Side chain choices for a minibinder against a bacterial imine deaminase

The surface this binder covers on its target, a bacterial reactive intermediate/imine deaminase, is the exposed face of a helix and the loops around it. It is a largely polar patch, with charged side chains and hydrogen-bonding groups set among a few nonpolar residues. The binder is a 94-residue minibinder that meets it mainly through its second and third helices.

Target sequence: MKKIIFTKNAPEPVGPYSQAVEKNGMLFISGQIGIDPSTGKLVAGDVSEQTDMVLKNIQAIVSEAGYGYNLQNILKCTIYLKDMAYYADMNSVYSKYFSSDAPARAAFAVRELPLDVMVEIEAIAMR

Starting binder sequence: SEVDEEAIELEVEALEGLEELVELVEAALEDADDGGISDDDSEPIEDQMDAIGKHIVKLYKILAKIENKRLKKLVKAVIDKTREFFAIVQKLIQ

Predicted starting complex, target first:
Amino acid sequence: MKKIIFTKNAPEPVGPYSQAVEKNGMLFISGQIGIDPSTGKLVAGDVSEQTDMVLKNIQAIVSEAGYGYNLQNILKCTIYLKDMAYYADMNSVYSKYFSSDAPARAAFAVRELPLDVMVEIEAIAMR
Amino acid sequence: SEVDEEAIELEVEALEGLEELVELVEAALEDADDGGISDDDSEPIEDQMDAIGKHIVKLYKILAKIENKRLKKLVKAVIDKTREFFAIVQKLIQ
């Protein structure tokens, strides 16, 4: 029996997916993009602002799920970029959230992202 | 406004929580030896960080709706400084 995670403090789902799903101490977090949950709109700015919002959305989801606000229980992040040219700016912001014992990571460019965003991050947490 | 009042309440709760976190860290450092902070002392610290985090999540949710510009700046600062402090605390307890 999987547990569905929902919080108004992250963007509400607009399709057939959950913000996160938990089973057996594992939390699977849907890819987050830089939508501000207070406005329902993409944050203004470049990939730095989008990455910051993405990570705050992940923080809201893991906090609601009881997996630790400070992201300490994330084991894996997968980062999808609109272009590898955004990697350095994304990584600069990402590093502020994962300063030690960082999770396993993949980062690469994709053909398209929803709403033409510059970054999307999905994650897996375990406790 | 109601949003501004909620933001003030949440900011006060976050700041009070941060004060308690400092006390926990200070006590854990006094008990620490060459092996660092014990698991028994780290657990209450992590629990307090999570409690503060719940307030920070709510503050961030309402940030765009805060009407008073000075209050909005202060809330942004608490959010950013909490992240920075948590990074330091996490290094101390791992």

All structures and binding effects described here are predicted by a model, and none is measured in a lab. Each design makes a mutation in the template, meaning the best binder so far, and is compared with it. Mutations always refer to the binder.

Design 1. What does Q90->E do on helix 3? Result: The mutation is computed to be unfavorable. The binder's Q90 only grazes target N70, Q72 and S100, and with glutamate there the binder cannot be placed reliably. The two side chains have nearly the same shape, so the added negative charge is the likely problem. The starting binder remains the template.

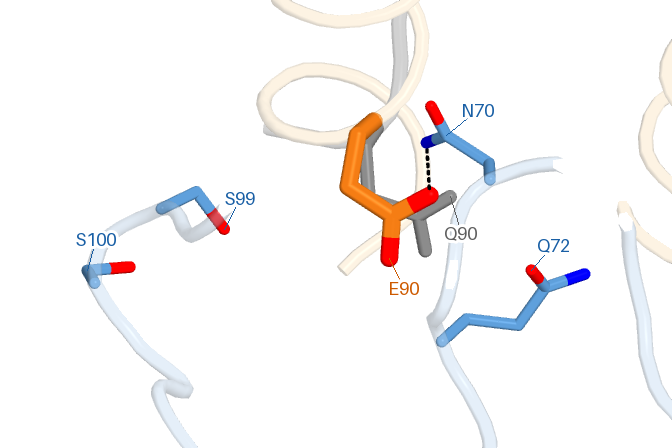
Q90->E beside target N70, Q72, S99 and S100, with the old side chain in gray, the new one in orange and target residues in blue. In every panel, a dashed line is a polar contact in that particular model; the text goes by what most predictions agree on, which may be fewer bonds.

Design 2. How does the binder fare with K61->A on helix 2? Result: This change is computed to be favorable. The lysine hydrogen-bonds to the backbone of target K8 and lies against K8, N9, P37 and S38. Alanine keeps only the N9 contact, but the binder's A64 now rests on target S38 and hydrogen-bonds to it through its own backbone. A short side chain may let the helix settle against this loop. K61->A enters the template.

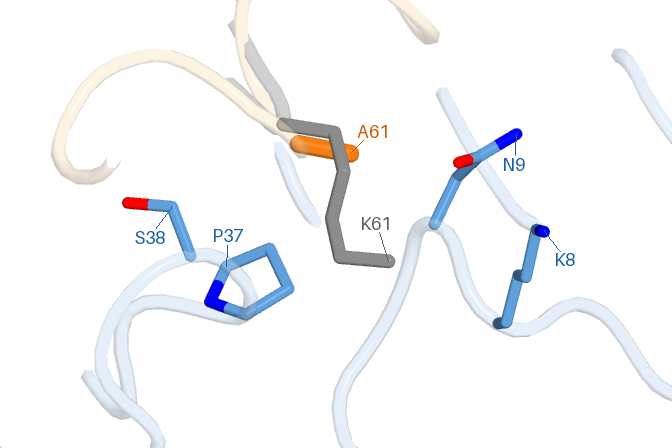
K61->A with target K8, N9, P37 and S38.

Design 3. What follows from V57->L, a slightly larger hydrophobic residue on helix 2? Result: Leucine is computed to be strongly unfavorable. The valine nestles against target N9, A60 and Y69, whereas the leucine variant has no dependable bound arrangement. The space probably suits valine's compact branching and cannot take a longer reach. The template keeps V57.

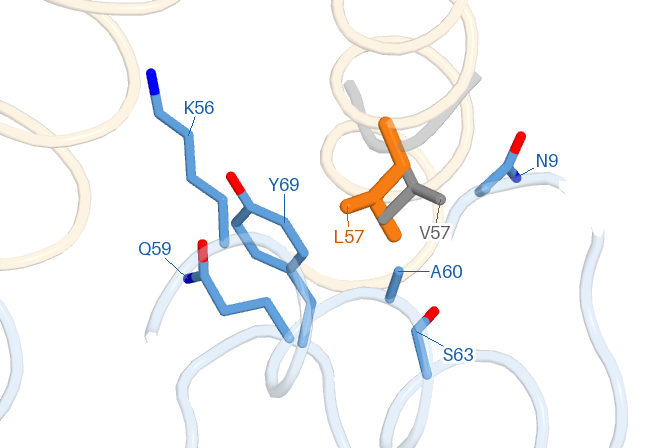
V57->L among target N9, K56, Q59, A60, S63 and Y69.

Design 4. What is the effect of D50->T on helix 2? Result: It is computed to be highly unfavorable. The aspartate contacts target G68 and hydrogen-bonds to the backbone of Y69. With threonine, the binder's position becomes uncertain. A carboxylate is a good acceptor for a backbone NH, and threonine's hydroxyl, on a shorter side chain, may be unable to stand in for it. The mutation is dropped.

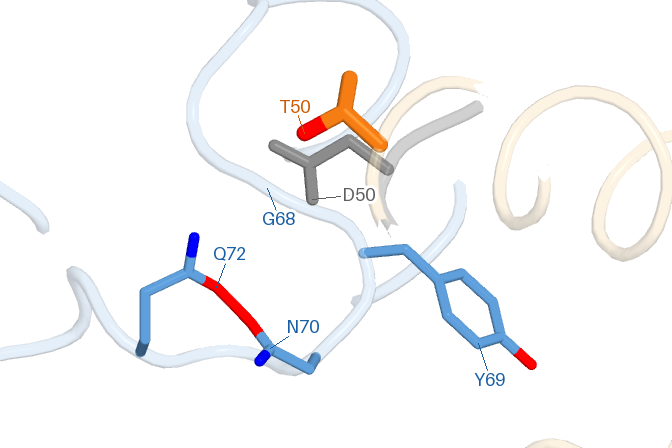
D50->T next to target G68, Y69, N70 and Q72.

Design 5. How does D50->E compare with the template? Result: Glutamate is computed to be unfavorable, though less so than threonine. It retains the contact with target G68 and the bond to the Y69 backbone, and it also leans on Y69. These contacts do not explain the drop, although a longer, more flexible side chain may cost more to hold in place. D50 stays.

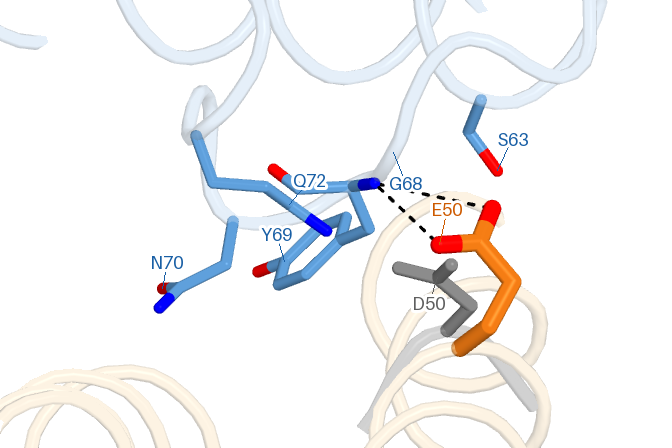
D50->E with target S63, G68, Y69, N70 and Q72.

Design 6. What happens with G53->W on helix 2? Result: The substitution is computed to be very unfavorable. Glycine makes only a glancing contact with target Y69, and the tryptophan variant yields no trustworthy complex. Having no side chain may be what lets the helix pass close to the target here, in which case a large indole would crowd the interface. The template is unchanged.

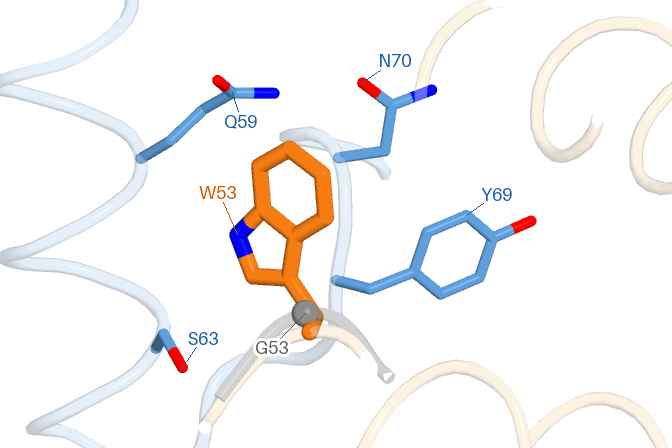
G53->W near target Q59, S63, Y69 and N70.

Design 7. Where does A87->Y on helix 3 leave the binder? Result: Its effect is computed to be roughly neutral. Alanine just brushes target S99, while tyrosine lies more fully against it, and the binder's D50 gains a hydrogen bond to target Q72. The extra contacts bring no clear predicted benefit, perhaps because a ring laid on a small polar residue buries little nonpolar surface. The template keeps A87.

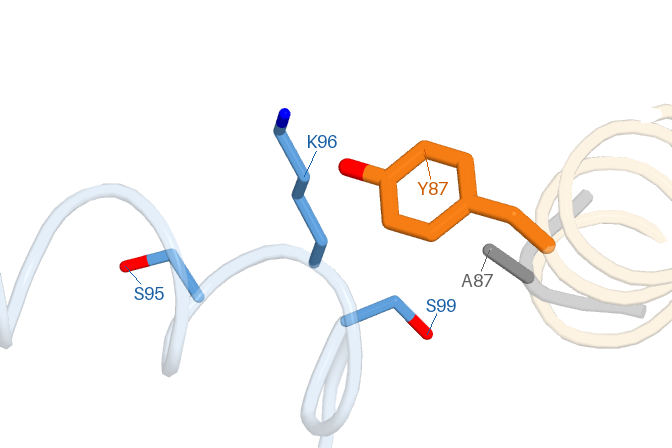
A87->Y alongside target S95, K96 and S99.

Design 8. What comes of V57->M, which puts in an unbranched hydrophobic side chain? Result: Methionine is computed to be strongly unfavorable. Valine's fit against target N9, A60 and Y69 gives way to a complex that cannot be modelled with confidence. Methionine is more flexible than leucine, yet both do poorly, which suggests that length is the difficulty. V57 is retained.

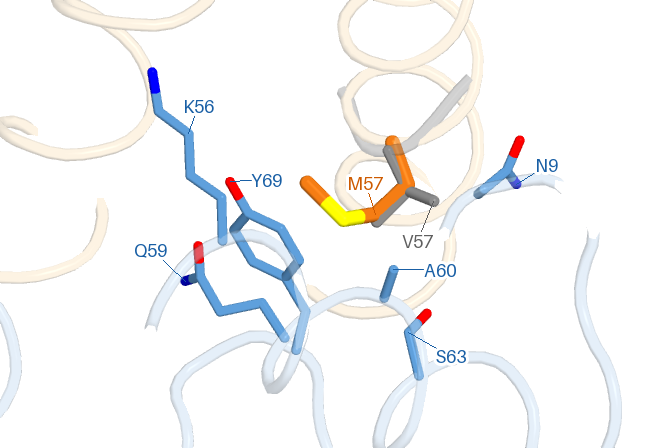
V57->M among target N9, K56, Q59, A60, S63 and Y69.

Design 9. What does the charge reversal R83->E do on helix 3? Result: The reversal is computed to be favorable. Arginine rests against target K96 and Y97. Glutamate instead forms a salt bridge with target K56 and a hydrogen bond to Y69. Elsewhere, the binder's D50 gains a hydrogen bond to target Q72, and its F86 loses contact with target N70. With target lysines nearby, an acid plausibly suits this spot better than another positive charge. R83->E joins K61->A in the template.

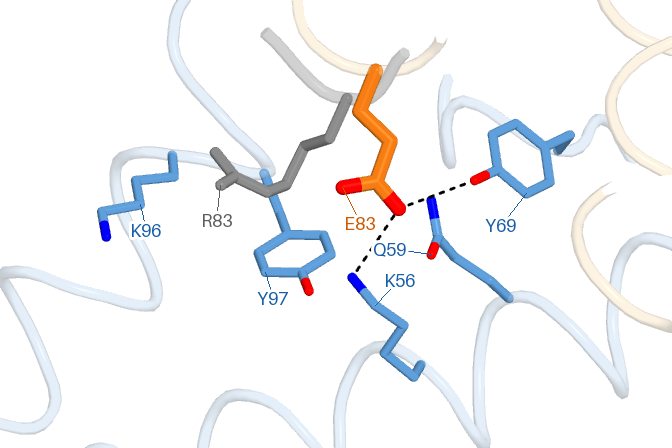
R83->E with target K56, Q59, Y69, K96 and Y97.

Design 10. How does K54->Y on helix 2 play out? Result: Tyrosine here is computed to be unfavorable. The lysine scarcely reaches target S63, and the tyrosine only skims S63 and E64, so the contacts offer no clear cause. One possibility is the loss of a longer-range attraction between the lysine and target E64. K54 stays in place.

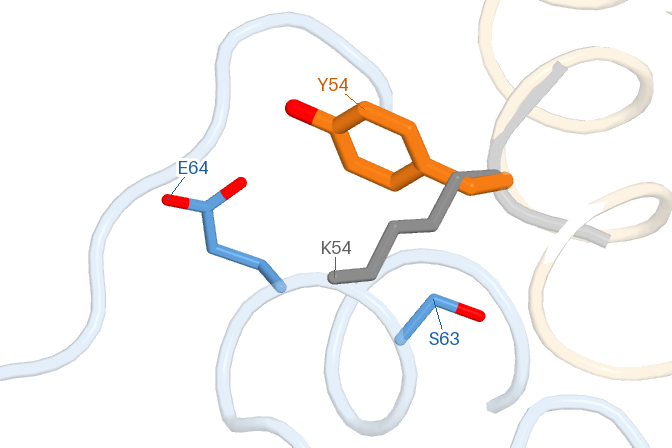
K54->Y beside target S63 and E64.

Design 11. What about G53->L, an aliphatic side chain on helix 2? Result: This is computed to be highly unfavorable. Where glycine sits lightly by target Y69, leucine leaves the binder without a well-defined placement. As with tryptophan, crowding is a reasonable inference, but there is no reliable structure to confirm it. The mutation is not carried forward.

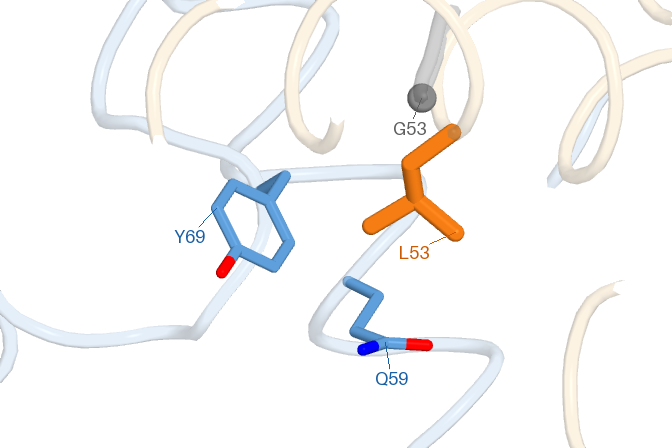
G53->L near target Q59 and Y69.

Design 12. What is the outcome of A61->R? Result: Arginine is computed to be strongly unfavorable. Like alanine, it contacts target N9, so the differences lie elsewhere. The binder's A64 comes off target S38 and its Q90 comes off target N70, while its F86 regains N70. Both lysine and arginine rank below alanine here, suggesting that a long, positive side chain disturbs how the helix sits. The template keeps A61.

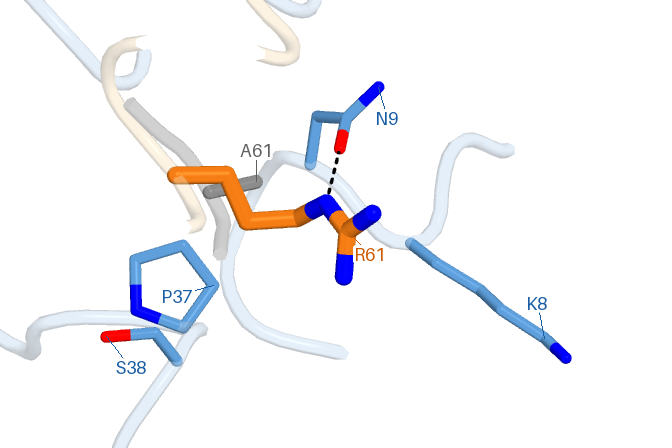
A61->R with target K8, N9, P37 and S38.

Design 13. How does the interface respond to G53->V? Result: The mutation is computed to be very unfavorable. Glycine's faint contact with target Y69 is replaced by a prediction too uncertain to read. Valine is fairly small, but it branches right beside the backbone and may have little freedom to turn away from the target. G53 remains.

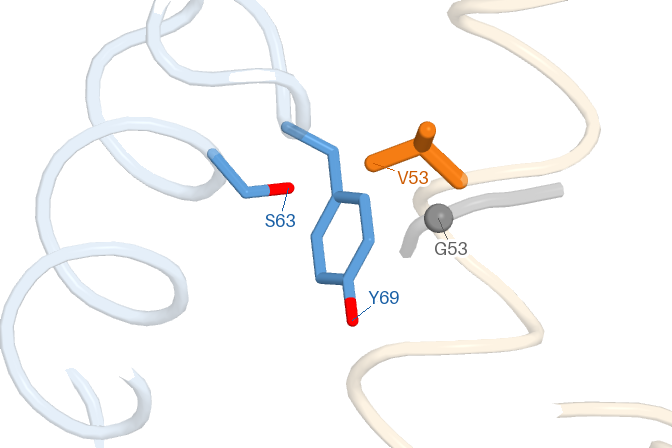
G53->V next to target S63 and Y69.

Design 14. What does L63->R change on helix 2? Result: This substitution is computed to be favorable. Leucine hardly meets target S38, whereas arginine hydrogen-bonds to S38 and forms a salt bridge with target D36. Its length, positive charge and hydrogen-bond donors appear to match a polar loop that offers leucine little. The template now carries K61->A + R83->E + L63->R.

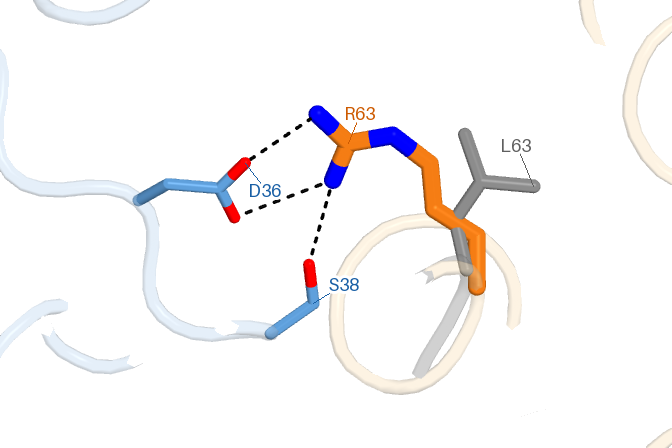
L63->R beside target D36 and S38.

Design 15. What does G53->F do in this template? Result: Phenylalanine is computed to be unfavorable. Unlike glycine, which only grazes target Y69, the ring presses against Q59, S63 and Y69. The binder also gains contacts from M49 to target Y69 and from A61 to target P37, plus a hydrogen bond from Q90 to Y69. However, its I56 and V57 both lose Y69, and its D50 loses the bond to target Q72. The ring seems to make room for itself at the expense of existing contacts, and glycine is kept.

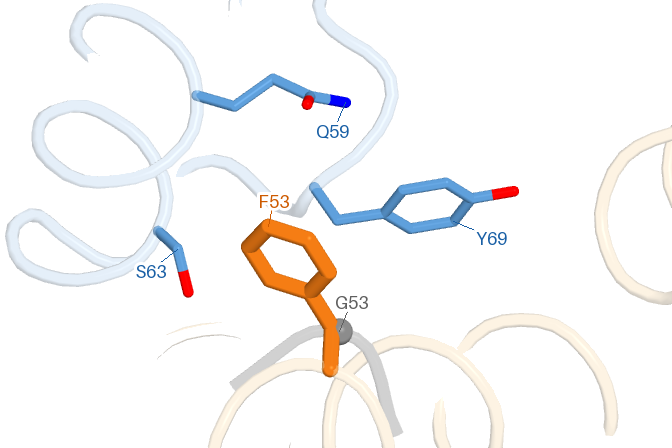
G53->F with target Q59, S63 and Y69.

Design 16. How does R63->Y fare? Result: The swap is computed to be unfavorable. Arginine's salt bridge to target D36 and hydrogen bond to S38 disappear, leaving tyrosine in marginal contact with S38. The backbone of the binder's A64 gains a hydrogen bond to S38, apparently too little to compensate. Leucine and tyrosine both trail arginine, which points to the value of its polar pairing with this loop. R63 stays.

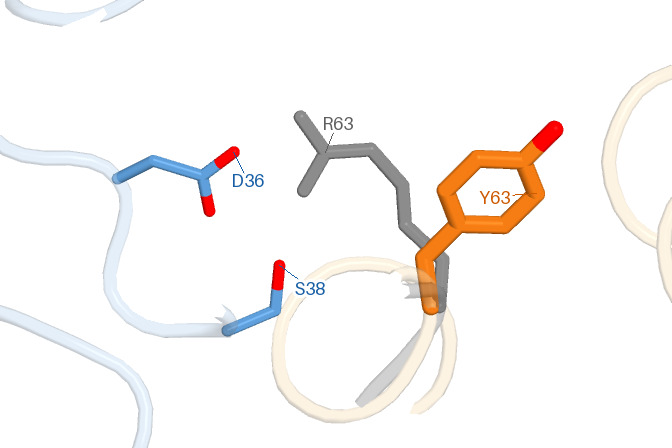
R63->Y beside target D36 and S38.

Design 17. What follows from F86->D on helix 3? Result: Aspartate is computed to be unfavorable. It contacts target Y69, as phenylalanine does, and adds a hydrogen bond to N70. The binder's M49 also reaches Y69, while its D50 loses the bond to target Q72. A small charged group probably covers the target's tyrosine less well than an aromatic ring, and it is costly to shield from water. The template keeps F86.

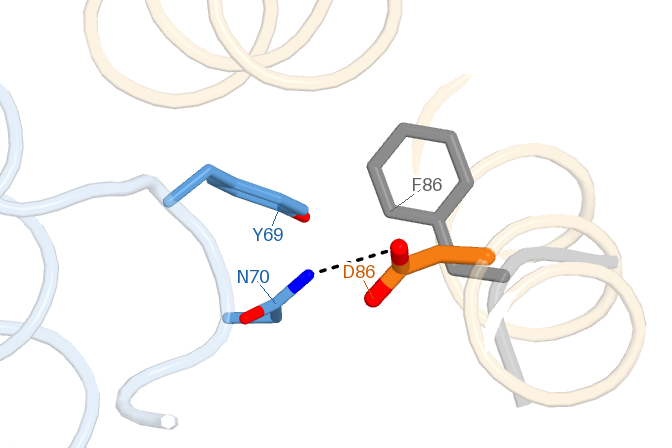
F86->D near target Y69 and N70.

Design 18. What is the effect of M49->R on helix 2? Result: It is computed to be unfavorable. Methionine only brushes target N70 in the template, and arginine lies more fully against it. Meanwhile, the binder's Q90 trades its packing against N70 for a hydrogen bond to the same residue. These changes do not readily account for the outcome. M49 is retained.

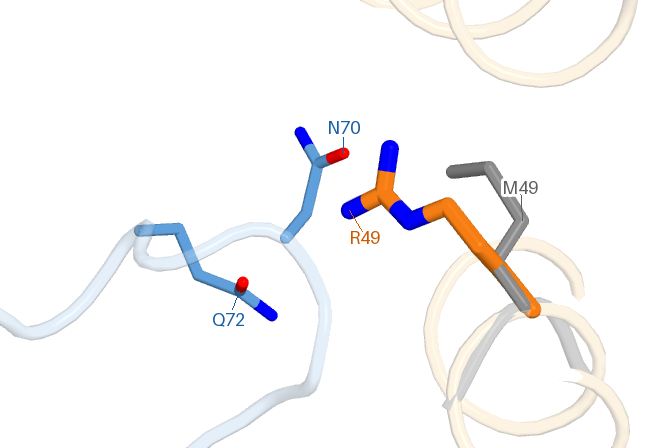
M49->R with target N70 and Q72.

The best of the series is design 14, which carries K61->A + L63->R + R83->E. Together these mutations are computed to be strongly favorable relative to the starting binder, and the interface is predicted with confidence.

Final binder sequence: SEVDEEAIELEVEALEGLEELVELVEAALEDADDGGISDDDSEPIEDQMDAIGKHIVKLYAIRAKIENKRLKKLVKAVIDKTEEFFAIVQKLIQ

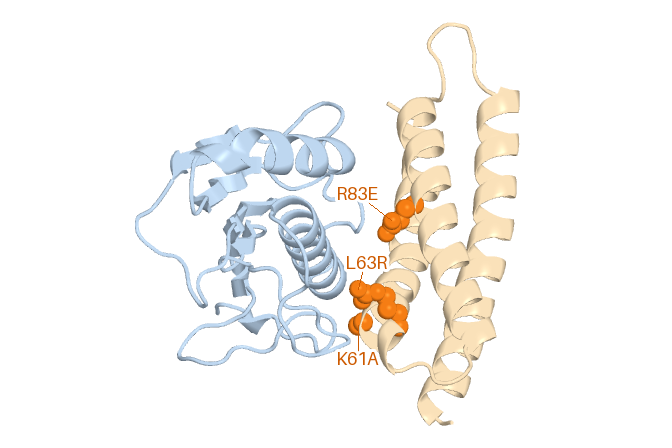
The whole final complex, with the target in pale blue, the binder in pale orange and the side chains from K61->A + L63->R + R83->E as orange spheres.

The predictions favor a binder that gathers nonpolar side chains around target Y69. The binder's I56, V57 and F86 do this, with a compact valine preferred at 57, where it also meets target N9 and A60, and phenylalanine preferred over aspartate at 86. The binder's Y60 rests on target M53 and K56, although neither it nor I56 is varied here. Helix 2 also does best with small residues where it seems to pass close to the target: glycine at 53, and alanine at 61, whose backbone hydrogen-bonds to that of target S38 in the final model.

Around this center, the predictions favor polar residues matched to their neighbors. Aspartate at binder position 50 bonds to the backbone of target Y69 and to Q72, arginine at 63 engages target D36 and S38, and glutamate at 83 pairs with target K56. The binder's Q90 and Q94 complete the edge at target N70 and S100, respectively.

The changes to avoid, on these predictions, are added bulk at binder position 53, longer side chains at 57, long positive ones at 61, and threonine or glutamate at 50. An acid at 86 or 90, tyrosine at 54 or 63, and arginine at 49 are also disfavored. A side chain that touches more of the target does not necessarily improve predicted binding, so each mutation is best judged by what happens across the whole interface.